Improving a nanobody against a DUF1905 protein

The target is a DUF1905 domain-containing protein from Alphaproteobacteria.

Target sequence: MRYEFESELWMWKSPDAPASWRFVTLPKDVSQAIRTLTPLRNGFGSLRVSATVGKTTWKTSLFPSKEQGAFLLPMKADVRKKEKLSDGDMVKVAVELDF

Starting nanobody, numbered sequentially along the chain: QVQLVESGGALVQPGGSLRLSCAASGFIPNIFIMRWYRQAPGKEREWVAAIMFLGGRTTYEDSVKGRFTISRDDARNTVYLQMNSLKPEDTAVYYCAALDPDDVTSDLTESDFKHWGQGTQVTVSS

Every structure and every effect on binding described here is a computer prediction, not a measurement.

The first step is S106P, in the binder's CDR3, where the serine rests against target R48, K59 and T60. Predicted affinity is higher, and this variant becomes the parent, the design on which further substitutions are made. Proline keeps those neighbours, reaches target F99 and gains a backbone hydrogen bond to target S61. Elsewhere, binder R72 forms a salt bridge with target D16, and binder P29 eases away from target A19. Proline restricts the backbone, so it probably holds the loop in a shape that suits this target strand.

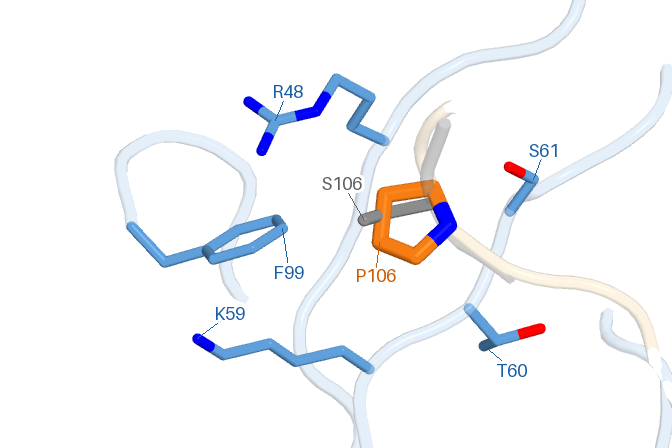
S106P beside target R48, K59, T60, S61 and F99, with the old side chain in gray, the new one in orange and the target's residues in blue. In every panel, a dashed line is a polar contact in that particular model; the discussion ignores those that don't recur across predictions.

Next comes I33L in CDR1, where the isoleucine touches target F44 and F63. The modelled interaction gets weaker, and the parent stays. Leucine retains F44 but loses F63, and the bridge from binder R72 to target D16 opens. The two side chains are the same size, so the difference likely lies in where they branch.

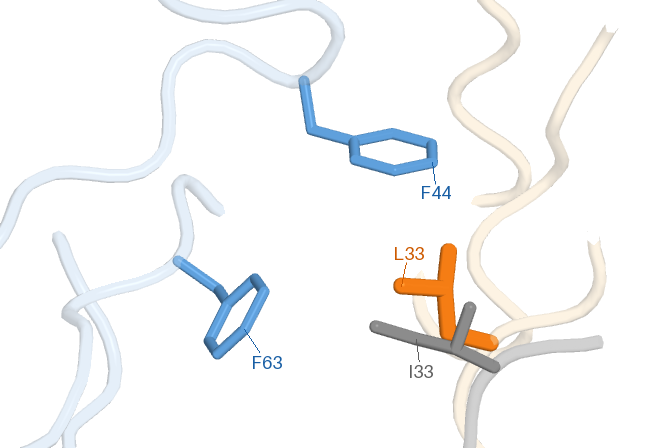
I33L with target F44 and F63.

I31T changes a CDR1 residue that only grazes target W21. The predicted effect is strongly negative, so isoleucine is kept. Threonine grazes W21 too, and binder N30 meets target S14, but the R72 salt bridge disappears and binder P106 leaves target F99. The local contacts do not explain so large a loss; perhaps isoleucine supports the loop's own fold.

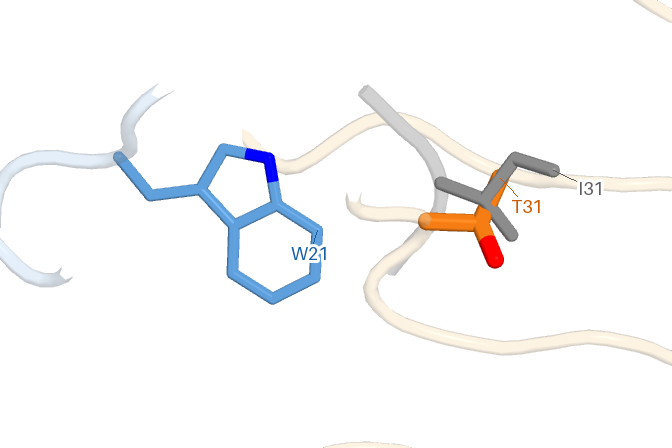
I31T next to target W21.

I33V returns to the isoleucine lying against target F44 and F63. This variant is expected to be a weaker binder and is set aside. Like leucine, valine holds F44 alone and the R72 bridge is lost, although binder N30 now touches target W21. Of these three aliphatic residues, isoleucine seems to fit the pair of rings best.

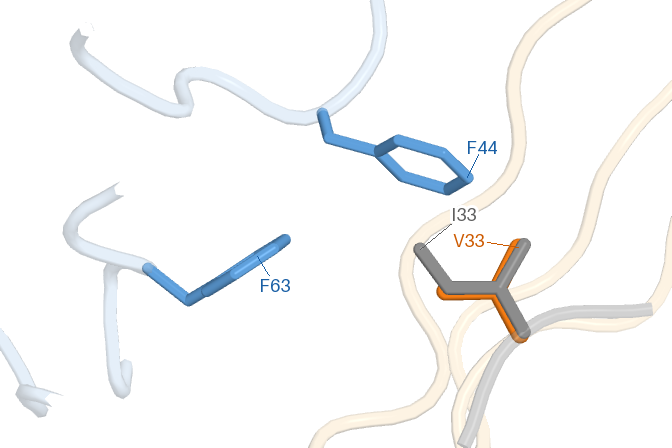
I33V with target F44 and F63.

In CDR2, R57K replaces an arginine that lies against target F44 and P64 and hydrogen bonds to the F44 backbone. Predicted affinity is about the same, and the parent is retained. Lysine preserves the packing and hydrogen bond with F44 but gives up P64, while binder L54 picks up target W21. The P64 contact therefore appears to matter little.

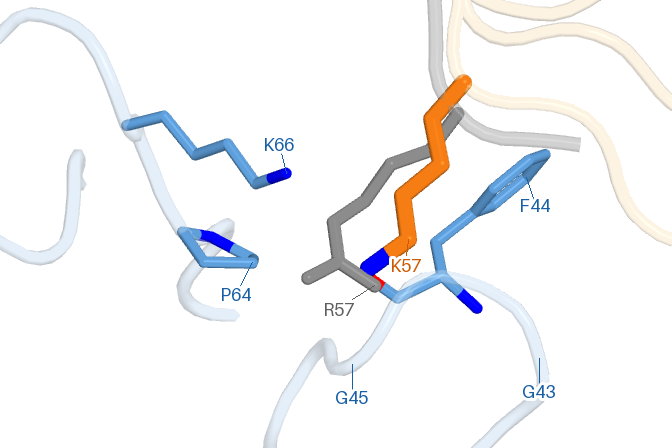
R57K among target G43, F44, G45, P64 and K66.

D102A/D107N removes two negative charges from CDR3. Binder D102 sits against target K76 and A77 and hydrogen bonds to the A77 backbone, while binder D107 forms a salt bridge with target R48. The modelled interaction gets much weaker, and both aspartates stay. The variant cannot be placed reliably on the target, so its contacts are unknown. Alanine has no side-chain acceptor and asparagine cannot form a salt bridge; either loss, or both, could be responsible.

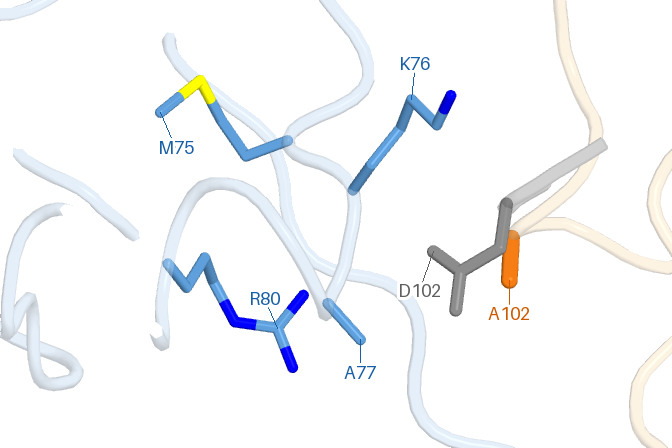
D102A, overlaid on the parent's pose, near target M75, K76, A77 and R80.

The next step is P29F/R57S. The CDR1 proline only skims target A17 and A19, and the arginine has its contacts with target F44 and P64. The predicted effect is positive, and both substitutions enter the parent. Phenylalanine settles against target A17 and P18. Serine still touches F44, without the hydrogen bond or P64, and the salt bridge from binder R72 is lost, so that bridge appears dispensable. A broader surface against the target loop may explain the gain, but neither substitution is tested alone.

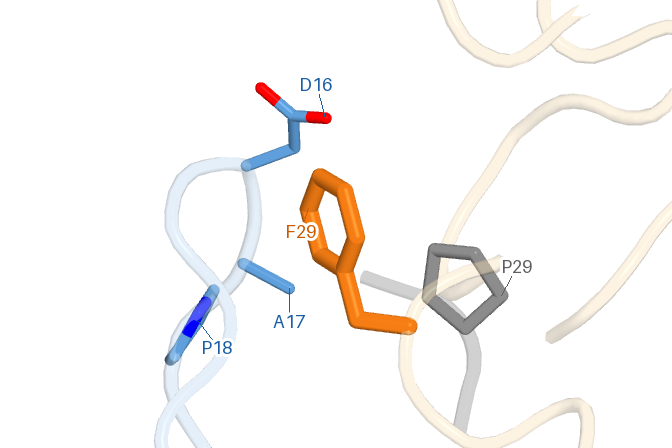
P29F beside target D16, A17 and P18.

L54F enlarges a CDR2 leucine nestled among target W12, W21 and F23. The predicted effect is roughly neutral, so leucine remains. Phenylalanine keeps both tryptophans and reaches target W10 and L72, but loses F23. An unfavorable approach between binder D74 and target D16 also goes away. The ring seems to trade one set of hydrophobic contacts for another of similar value.

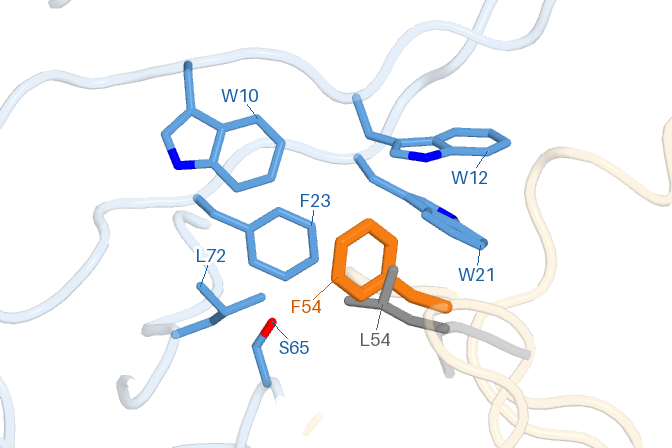
L54F among target W10, W12, W21, F23 and L72.

One position earlier, F53E puts an acid in place of a ring that makes only glancing contact with target W21. Predicted affinity is much lower, and the substitution is dropped. Glutamate touches target W12, binder N30 gains target W21, and binder L54 gains target L72. Meanwhile binder S57 loses target F44, and binder D102 loses target K76. A charge is probably costly to strip of water beside this aromatic patch, and the missing ring may have braced the binder's loops.

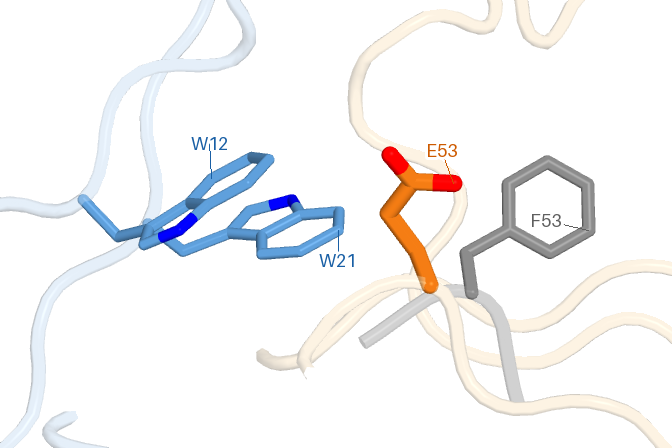
F53E with target W12 and W21.

T59L/D107L alters the CDR2 threonine that covers target G43 and F44, along with the aspartate paired with target R48. The result is expected to be a far weaker binder and is not carried forward. No trustworthy arrangement of the complex emerges. Both variants lacking D107 fare badly, which suggests its salt bridge matters, though each carries a second substitution that could share the blame.

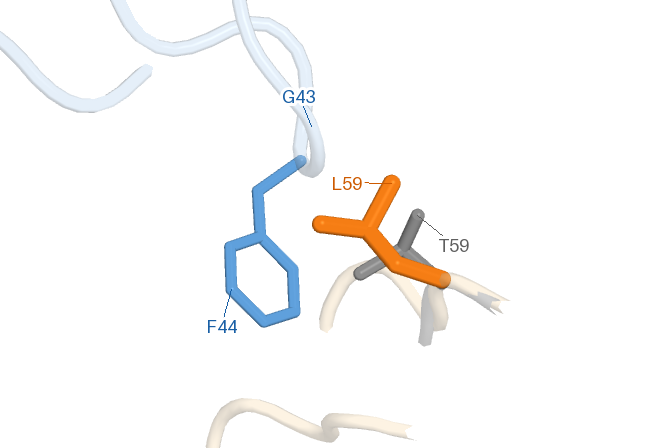
T59L, superimposed on the parent's pose, beside target G43 and F44.

F53L/T105M changes the ring at the edge of target W21 and a CDR3 threonine that has a backbone hydrogen bond to target S61. The predicted effect is large and negative, leaving the parent as it is. Leucine finds no stable partner, methionine merely brushes S61, and binder D102 no longer rests against target K76 and A77. CDR3 may have been unseated, but the two substitutions cannot be judged separately.

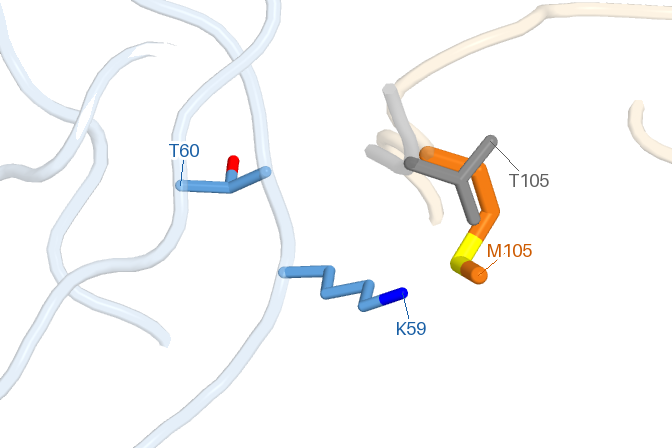
T105M near target K59 and T60.

M52L acts on the CDR2 methionine in contact with target F44 and F63. The modelled interaction gets stronger, making this the new parent. Leucine touches the same rings, and nearby binder L54 adds target L72. Being less flexible than methionine, leucine may fill the space while giving up less freedom on binding.

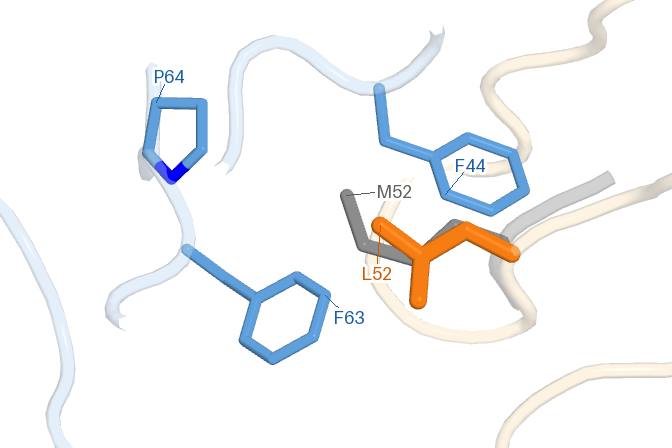
M52L with target F44, F63 and P64.

In L54G/D102T, the leucine being replaced lies against target W12, W21, F23 and L72, and the aspartate hydrogen bonds to the backbone of target A77. Predicted affinity is far lower, so neither substitution is kept. The model yields no dependable binding geometry. Glycine removes a side chain from a hydrophobic patch and threonine may not reproduce the aspartate's hydrogen bond, so both are plausible causes.

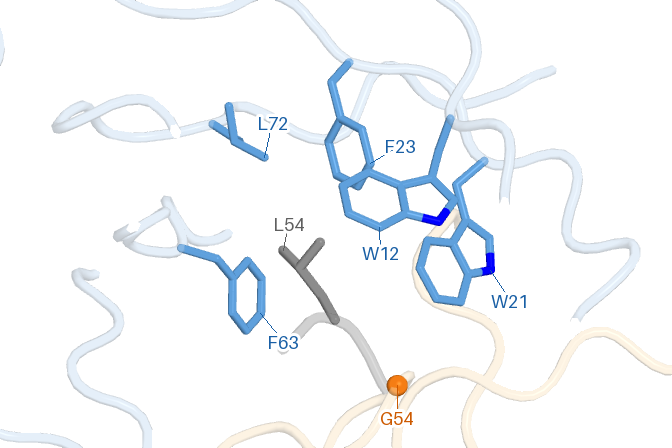
L54G, laid over the parent's pose, among target W12, W21, F23, F63 and L72.

P101F exchanges a CDR3 proline whose only partner is target W21. This variant is expected to be a much stronger binder and takes over as the parent. Phenylalanine keeps W21 and extends to target R22, F23, P74 and M75, while binder F29 gains backbone hydrogen bonding to target S20. The ring likely fills a largely hydrophobic space that proline could not reach.

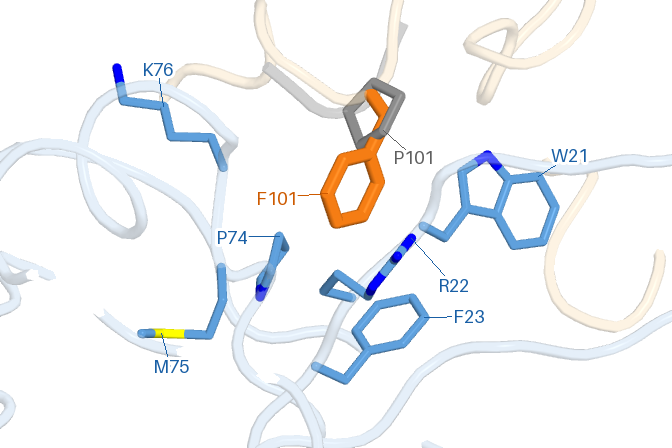
P101F among target W21, R22, F23, P74 and M75.

L52W/T58S changes two CDR2 residues: the leucine against target F44 and F63, and a threonine at the fringe of F44. The modelled interaction gets far weaker, and the pair is discarded. Tryptophan still meets both rings, serine has no lasting contact, and binder I33 reaches target F63. However, backbone hydrogen bonds from binder F29 to target S20 and from binder I31 to target W21 are lost. Tryptophan's bulk may displace CDR1, though T58S could contribute.

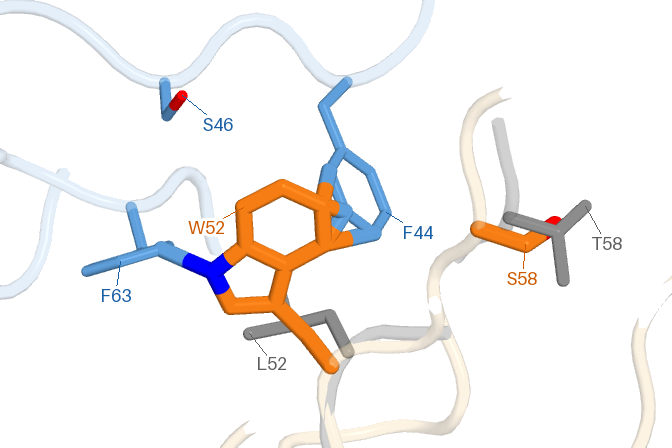
L52W/T58S with target F44, S46 and F63.

F53S puts a small polar residue in place of the phenylalanine, which in this parent rests against target W21. The predicted effect is negative, and F53 stays. Serine also touches W21, yet the same CDR1 backbone hydrogen bonds to target S20 and W21 vanish. Together with the glutamate and leucine variants, this suggests that the ring helps organize the surrounding loops.

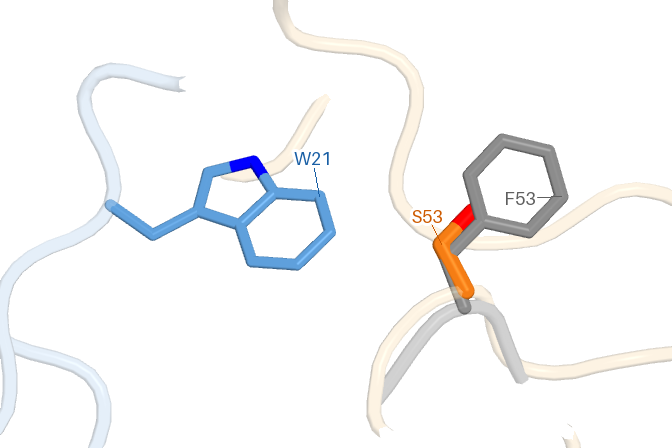
F53S next to target W21.

The best design overall is P29F/M52L/R57S/P101F/S106P. Its predicted affinity is much higher than that of the starting nanobody, and its interface is modelled with confidence.

Final sequence: QVQLVESGGALVQPGGSLRLSCAASGFIFNIFIMRWYRQAPGKEREWVAAILFLGGSTTYEDSVKGRFTISRDDARNTVYLQMNSLKPEDTAVYYCAALDFDDVTPDLTESDFKHWGQGTQVTVSS

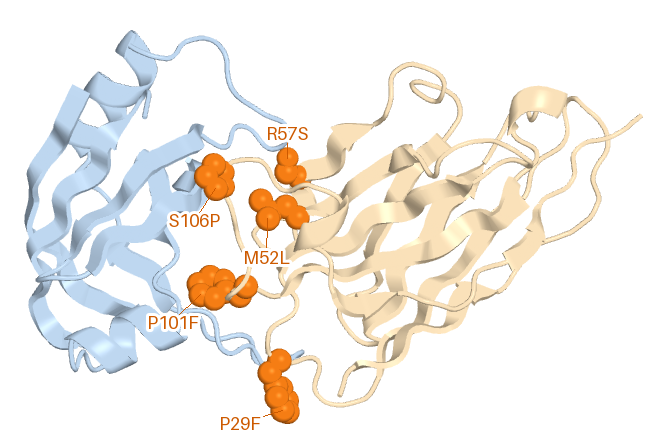
The whole final complex, with the target in pale blue, the binder in pale orange and the side chains that differ from the start as orange spheres.

Against this target, the predictions favor well-fitted hydrophobic side chains over its aromatic residues. Around target W21 and F23, that means binder F32, F53 and especially F101, with leucine or phenylalanine at 54. Around target F44 and F63, they favor medium aliphatic residues, with leucine at binder position 52 and isoleucine at 33. Binder position 57 need not be charged, at least when F29 is present to cover the target loop at P18.

The favored designs also preserve polar anchors: the CDR1 backbone on target S20 and W21, binder T105 and a rigid P106 along target S61, binder D102 at the backbone of target A77, and binder D107 opposite target R48. The evidence for T105 and the aspartates comes only from paired substitutions, as does the caution against tryptophan at binder position 52 and glycine at 54. Single substitutions argue more directly for avoiding threonine at binder position 31, leucine or valine at 33, and an acidic or small polar residue at 53.